User: The target is the LpdD-like chaperone-like domain-containing protein from Selenomonadales, and the binder is a 76-residue minibinder.
Target sequence: MLSTKITVGSQPYEITAAVTLCGKDVVVAIGGGQAPHVGAAALALPRMSLKNNGVISATASVLCVTGHKEDVITRDAALRMASKLNTTVLVSVGLHLDNATPEDIKRLQANFERLVDKIETWLIKNRG
Starting binder sequence: DRERRERLDRAKDEFIDEIRRRFRIDREGILAYHADDDGFIFAAFFFDSRGRLRPSALARFDARGRVLDEYFYRVN
Structures and outcomes alike come from computation here; nobody has measured whether any of these designs binds. The first trial makes one mutation in the binder, His34→Lys. His34 sits on the binder's first strand. How does the change fare?

Model: It comes out level with the starting design by the score, so the start remains the best design so far. In the model, His34 packs against the target's Thr59 and Ala60, and its side chain hydrogen-bonds to Ser61 and to the backbone of Ala60. Lys34 keeps only a hydrogen bond, to Thr59. Both side chains are polar and can hydrogen-bond, which may be why this polar stretch of the target accepts either.

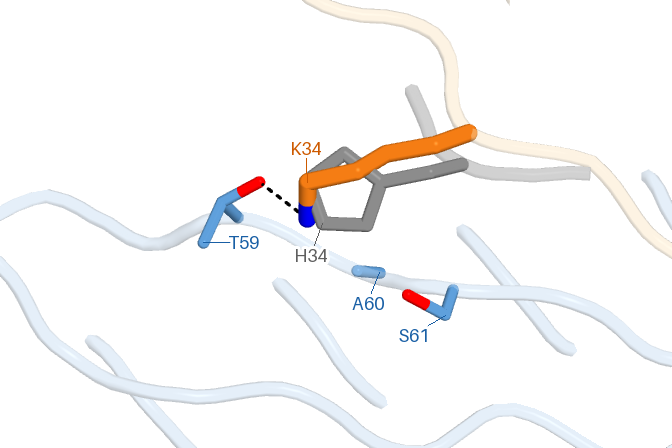
His34→Lys beside the target's Thr59, Ala60 and Ser61, with the old side chain in gray, the new one in orange and the target's residues in blue. Only one of the repeated predictions is pictured each time, with dashes for its possible hydrogen bonds; the text counts only contacts that most of the models share.

User: The next trial moves two residues back along the same strand, with Ala32→Pro, again on the starting design. What does Ala32 do there?

Model: The Pro32 version is far inferior by the score, and the start stays in place. Ala32 makes only light contact with the target's Val62 and Leu63. With Pro32, the model no longer settles on a trustworthy placement for the residue. A likely reason is that proline is rigid and lacks the backbone N–H that other residues have, so it suits a strand poorly.

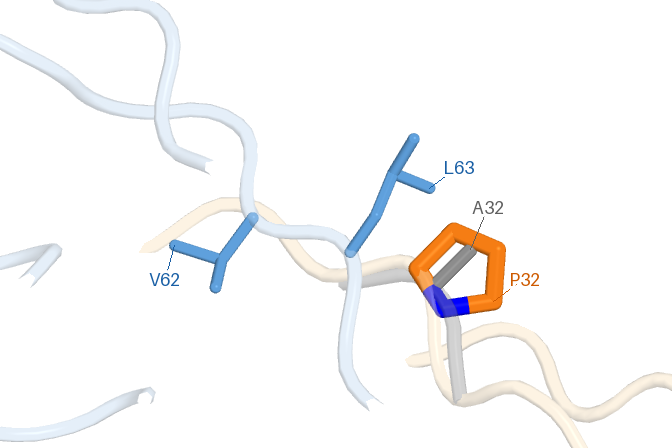
Ala32→Pro near the target's Val62 and Leu63.

User: Now a loop residue: Arg27→Thr, on the starting design. Arg27 lies just before the first strand. Does it matter to the interface?

Model: The mutation is superior by the score, and Thr27 is carried forward in the best design so far. Yet both Arg27 and Thr27 only graze the target's Thr66. Elsewhere, the binder's Asp9 loses its salt bridge with the target's Arg75, and Tyr33 loses a hydrogen bond to that same arginine, while the backbone of Ala35 gains one. These contacts don't explain the gain.

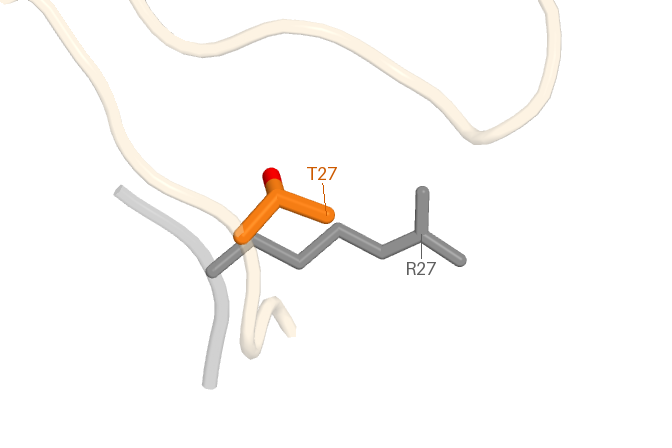
Arg27→Thr in the binder's loop, where no target residue is close enough to be drawn.

User: The following trial makes two mutations together: Lys12→Phe on the first helix and Ala35→Tyr on the first strand. What did the original pair contribute?

Model: The double mutant is inferior by the score, so the Thr27 design remains the best. Lys12 forms a salt bridge with the target's Asp71, and Phe12 has no steady contact to replace it. Tyr35, by contrast, gains contacts: backbone hydrogen bonding with Ala60 and packing against Arg75 and Leu79. The lost charge pair may outweigh them, since phenylalanine cannot answer an aspartate's charge, but the trial cannot separate the two mutations.

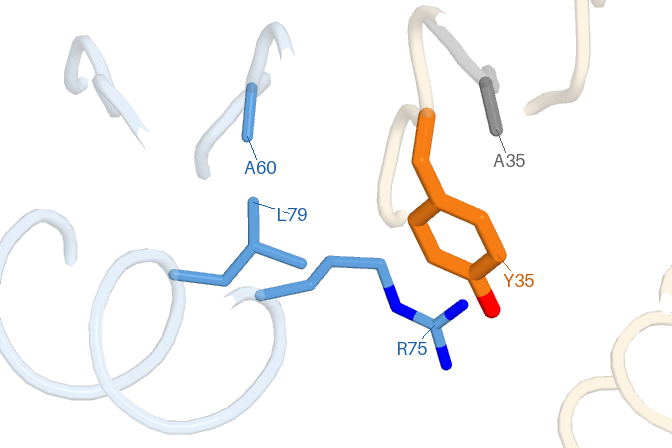
Ala35→Tyr, from the trial that also carries Lys12→Phe, with the target's Ala60, Arg75 and Leu79.

User: Three mutations come next: Leu31→Ala and Tyr33→Phe on the first strand, and Phe46→Met on the second. What are those side chains doing beforehand?

Model: Together the three are far inferior by the score, and the best design so far is unchanged. Before the change, Leu31 packs against the target's Cys64, Tyr33 packs against Val62 and Asp71 and hydrogen-bonds to Asp71, and Phe46 packs against Thr66. Leu31 and Tyr33 also pair backbone to backbone with the target strand. Afterwards, none of the three has a reliable modelled position. Loss of nonpolar and aromatic surface is a plausible cause, though the blame cannot be divided.

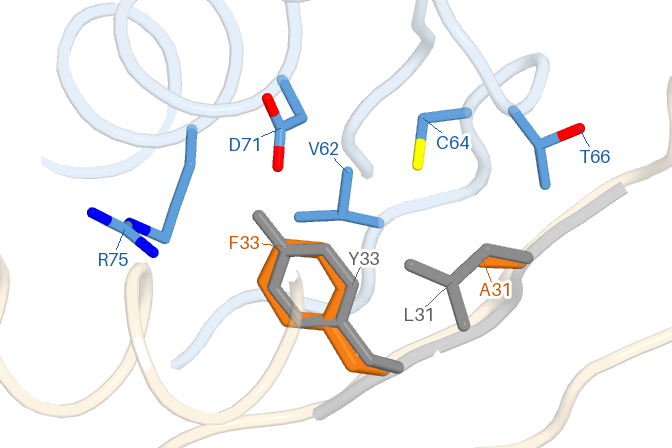
Leu31→Ala and Tyr33→Phe, with the target's Val62, Cys64, Thr66, Asp71 and Arg75.

User: Back to position 35, this time alone: Ala35→Lys. What surrounds that alanine?

Model: Lys35 makes the design far inferior by the score, so it is not kept. In the best design so far, the backbone of Ala35 hydrogen-bonds to the target's Arg75. Once lysine is there, the residue has no dependable placement in the model. Putting a long, positively charged side chain close to a positively charged arginine probably causes repulsion.

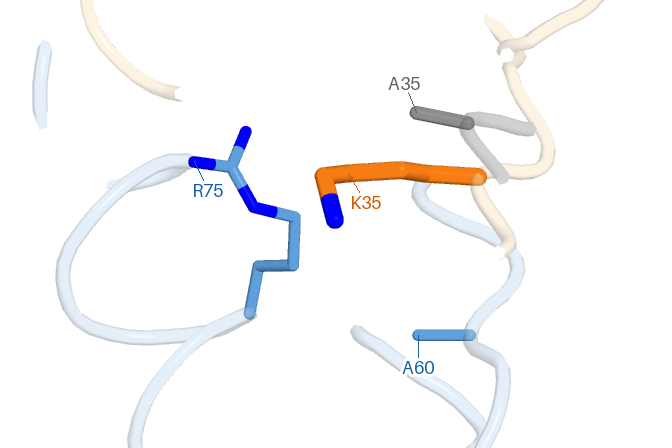
Ala35→Lys near the target's Ala60 and Arg75.

User: The next trial combines Arg5→Trp on the first helix, Glu28→His in the loop and Tyr33→Ser on the first strand. Which contacts are at stake?

Model: This triple mutant is far inferior by the score, and the best design stays as it was. Arg5 starts with a salt bridge to the target's Asp76, Glu28 packs against Val65, and Tyr33 has its packing and hydrogen bond at Asp71. None of the replacements is placed with confidence. Trp5 cannot pair with Asp76 by charge, and Ser33 is too small to cover what tyrosine covers, so either could contribute; the trial does not say which does.

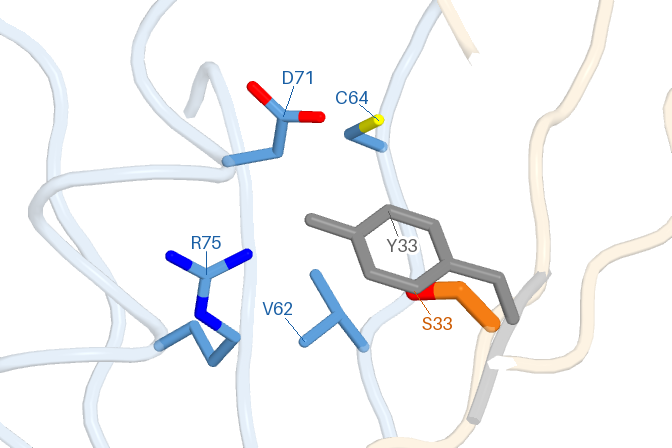
Tyr33→Ser, from the triple mutant, with the target's Val62, Cys64, Asp71 and Arg75.

User: Lys12→Arg is tried by itself next. It keeps the positive charge on the first helix. Is charge all that counts there?

Model: Apparently not: Arg12 is inferior by the score, and Lys12 stays. Lysine forms a salt bridge with the target's Asp71, whereas the model cannot place Arg12 with confidence. Arginine is bulkier, so a reasonable inference is that this spot depends on the size of the side chain as well as its charge.

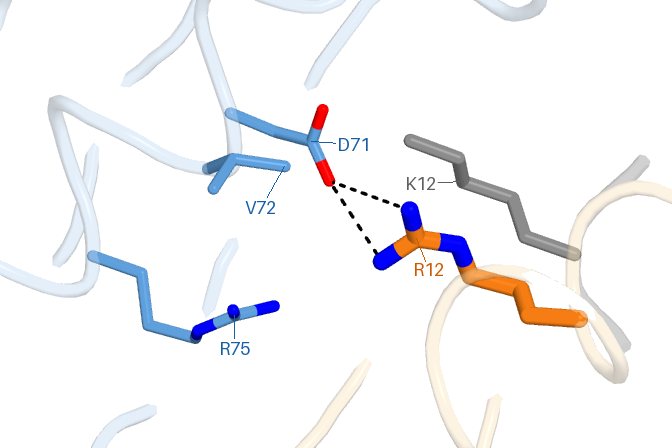
Lys12→Arg beside the target's Asp71, Val72 and Arg75.

User: Now Tyr33→Phe alone, which removes a single hydroxyl group from the first strand. What changes?

Model: Phe33 is inferior by the score, so the best design so far keeps its tyrosine. The backbone pairing with the target's Val62 survives, as does the packing on Val62 and Asp71, and Phe33 even adds packing against Cys64 and Arg75. What disappears is the hydrogen bond to Asp71. Phenylalanine has no hydroxyl to make it, and that loss is the likeliest reason for the drop.

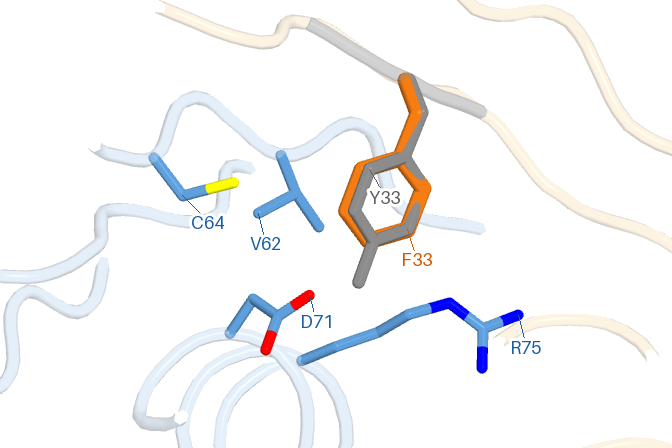
Tyr33→Phe with the target's Val62, Cys64, Asp71 and Arg75.

User: Ala32 comes up again, now as Ala32→Ser. Serine is only a little larger than alanine, but polar. How does it do?

Model: It is far inferior by the score, and Ala32 remains. Alanine's light touch on the target's Val62 and Leu63 gives way to a serine with no settled position in the model. Perhaps a polar hydroxyl is unwelcome beside these two nonpolar residues, though the contacts alone do not prove it.

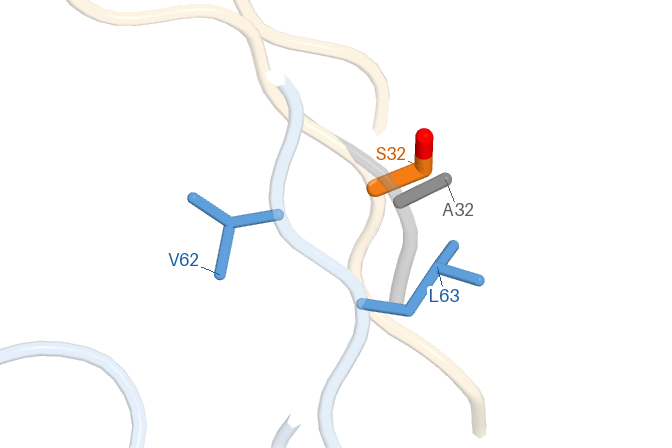
Ala32→Ser near the target's Val62 and Leu63.

User: Next is Asp26→Asn, in the loop ahead of the first strand. Asp26 has no steady contact with the target. Can such a mutation matter?

Model: By the score it does: Asn26 is superior and joins Thr27 in the best design so far. Asn26 has no steady target contact either, and the only recorded shift is a loss, as the binder's Ile16 stops packing against the target's Thr66. The mutation removes a negative charge, but nothing at the interface shows why that should help.

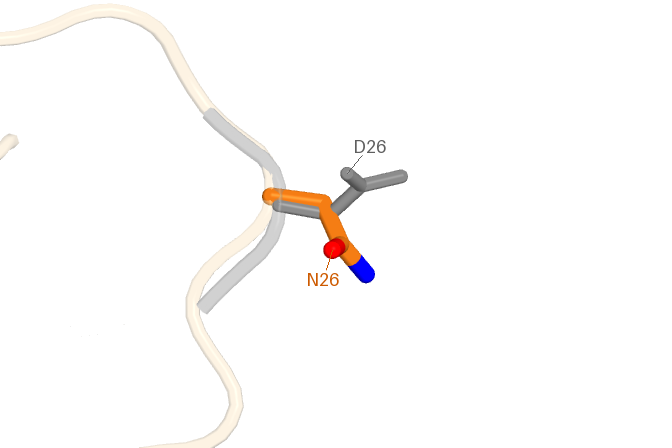
Asp26→Asn in the binder's loop, with no target residue near enough to be drawn.

User: The next trial is Ala32→Val, which puts a larger, nonpolar side chain at position 32. Does that suit Val62 and Leu63 on the target?

Model: No, Val32 is far inferior by the score, and the best design is unchanged. The contacts look harmless: Val32 still lightly touches Val62 and Leu63, while the binder's Ile16 and Ile30 gain packing against Thr66 and Leu63. So the contacts do not account for the result. Valine is bulkier than alanine, and limited room at this position is one possible reading.

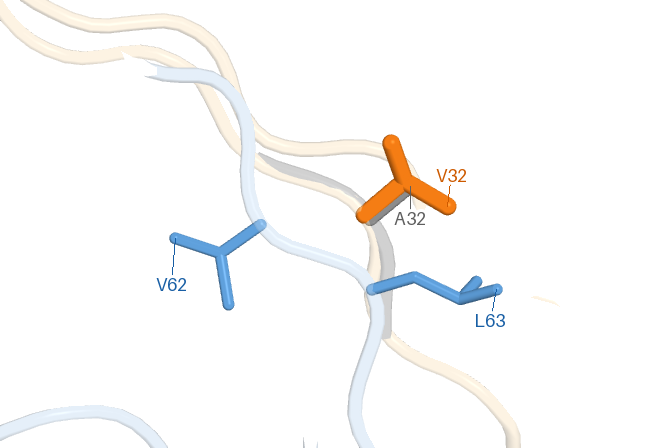
Ala32→Val with the target's Val62 and Leu63.

User: Two mutations follow: Asp9→Glu on the first helix, together with Tyr33→Phe. What does each side chain meet?

Model: The pair is far inferior by the score, so neither is kept. Asp9 sits near the target's Asp71, a like charge; Glu9 keeps that unfavorable neighbor while adding packing on Val72. Phe33 holds its backbone pairing and packing but again loses the hydrogen bond to Asp71. That loss fits the earlier result for Phe33 alone, while the share due to Glu9 stays unknown.

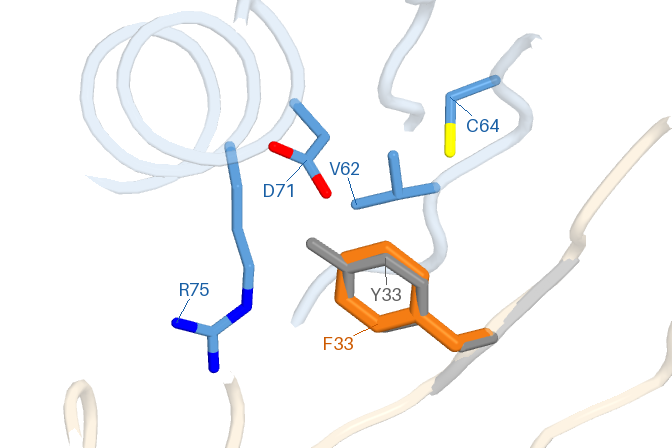
Tyr33→Phe, from the trial that also carries Asp9→Glu, with the target's Val62, Cys64, Asp71 and Arg75.

User: Leu8→Tyr is next, also on the first helix. Leu8 only brushes the target's Arg75. Is there room for an aromatic ring?

Model: The prediction is unfavorable: Tyr8 is far inferior by the score, and Leu8 stays. The slight contact with Arg75 is replaced by a side chain the model cannot position reliably. Tyrosine is larger and more polar than leucine, which may disturb this part of the helix, but the lost contact is too small to explain so large a drop.

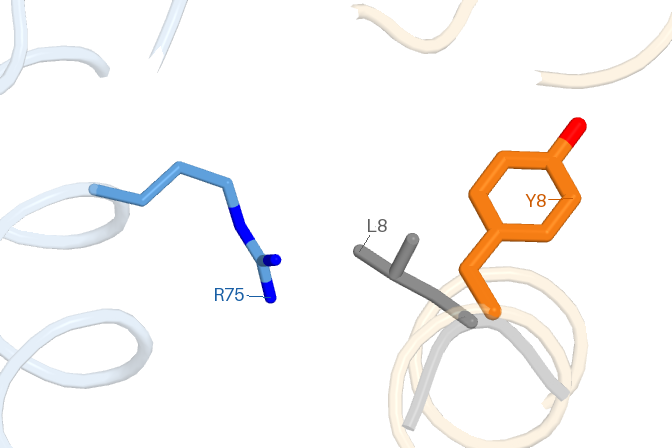
Leu8→Tyr near the target's Arg75.

User: Now Asp9→Asn on the first helix is paired with Pro55→His on the third strand. What do these two do at the interface?

Model: The double mutant is superior by the score, and both mutations enter the best design so far. Asp9 lies close to the target's Asp71, and Asn9 drops the negative charge, touching Val72 only lightly. Easing that repulsion is a sensible explanation. Neither Pro55 nor His55 has a steady contact with the target, but the two were changed together, so the credit stays shared.

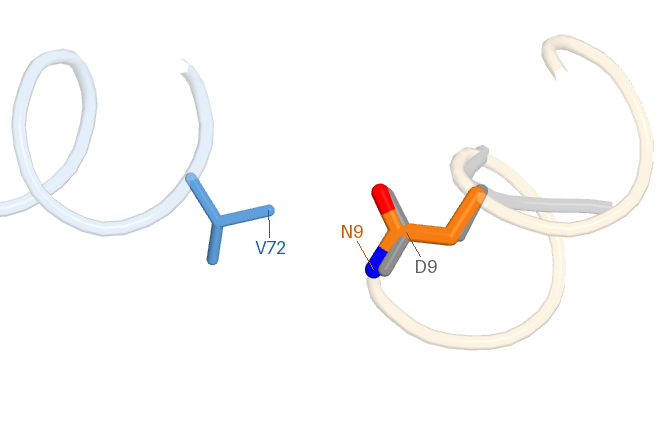
Asp9→Asn, from the trial that also carries Pro55→His, with the target's Val72.

User: The next trial has three mutations: Arg5→Asp and Ile16→Leu on the first helix, and Tyr71→Arg on the fourth strand. Arg5 has a salt bridge with the target's Asp76, so what happens when its charge is reversed?

Model: The triple mutant is superior by the score and becomes the best design so far. Arg5 also packs on Val72; Asp5 gives up both contacts and forms a salt bridge with Arg75 instead, though it now sits near the like charge of Asp76. Leu16 touches Thr66 as lightly as Ile16 did, and position 71 is away from the target before and after. Arg20 loses a hydrogen bond to Thr66. The new charge pair may help, but no single mutation can be credited.

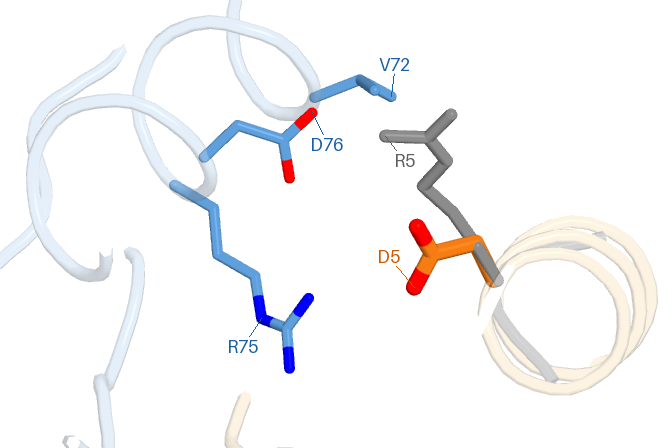
Arg5→Asp, from the triple mutant, with the target's Val72, Arg75 and Asp76.

User: Ala32→Ser returns, this time on the updated design. Does the new background change the answer?

Model: It does not: Ser32 is again far inferior by the score. Here the model does place the serine, with its side chain hydrogen-bonding to the backbone of the target's Val62. An added hydrogen bond therefore fails to rescue the mutation, and the contacts leave the size of the drop unexplained.

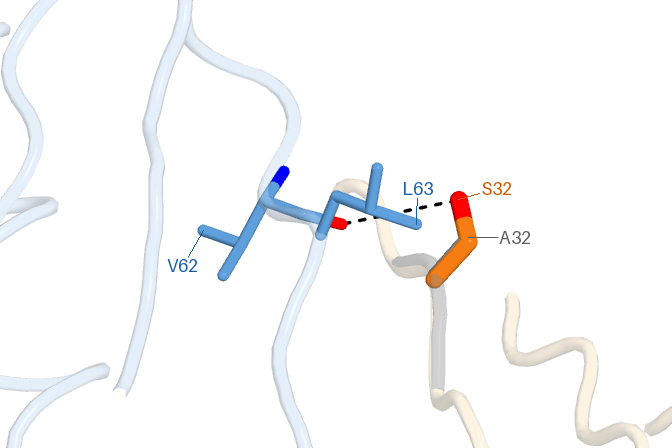
Ala32→Ser, on the updated design, with the target's Val62 and Leu63.

User: Another trial combines Arg4→His on the first helix, Ile41→Leu on the second strand and Asp62→Ser in a loop. Which of these faces the target?

Model: Only Arg4 is near it, and the combination is level with the best design so far by the score, so that design stands. Arg4 sits close to the like charge of the target's Arg75, while His4 has no steady contact. Positions 41 and 62 have none before or after. Relieving a repulsion might have been expected to help, but no net gain appears.

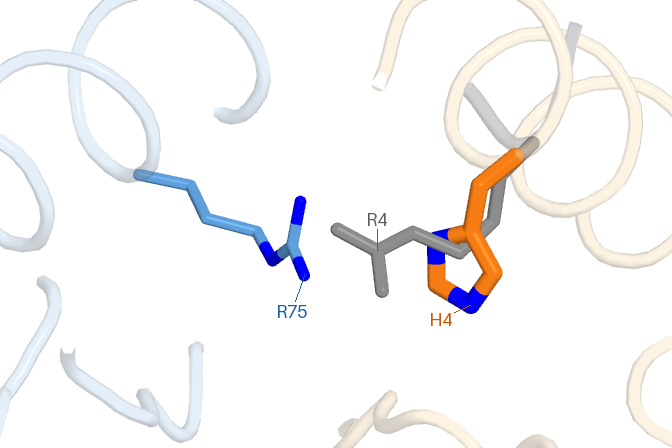
Arg4→His, from the triple mutant, near the target's Arg75.

User: Which design ends up best, and what does it carry?

Model: The best is the one with Asp5, Asn9, Leu16, Asn26, Thr27, His55 and Arg71, predicted to be far superior to the start by the score.
Final binder sequence: DRERDERLNRAKDEFLDEIRRRFRINTEGILAYHADDDGFIFAAFFFDSRGRLRHSALARFDARGRVLDERFYRVN

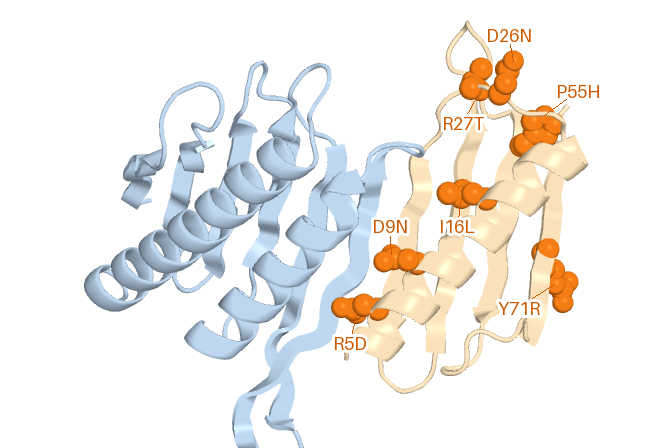
The whole final complex, with the target in pale blue, the binder in pale orange and the side chains that differ from the start as orange spheres.

User: What, then, does this target want from a binder?

Model: The predictions favor a first strand that pairs with the target's strand from Thr59 to Val65, beside a helix whose charges suit Asp71, Arg75 and Asp76.

On the strand, position 33 wants tyrosine: it packs on Val62 and Asp71 and hydrogen-bonds to Asp71, and losing the hydroxyl alone costs score. Position 32 wants alanine; proline, serine and valine are all far inferior. Position 35 also favors a small residue, and lysine near Arg75 is best avoided. Position 34 takes histidine or lysine about equally. Leu31 and Phe46 supply nonpolar packing on Cys64 and Thr66, and keeping them looks prudent, though they were changed only together with Tyr33.

On the helix, position 12 wants lysine, to pair with Asp71; arginine does not replace it. Leu8 is better left alone than made tyrosine. Near Asp71, a neutral Asn9 appears preferable to an acid, and Asp5 can pair with Arg75, but both arrived alongside other mutations, so those lessons are tentative.

Finally, contacts are an incomplete guide. Asn26 and Thr27 each raise the score on their own with little or no touch on the target, while Val32 keeps its contacts and still fares badly.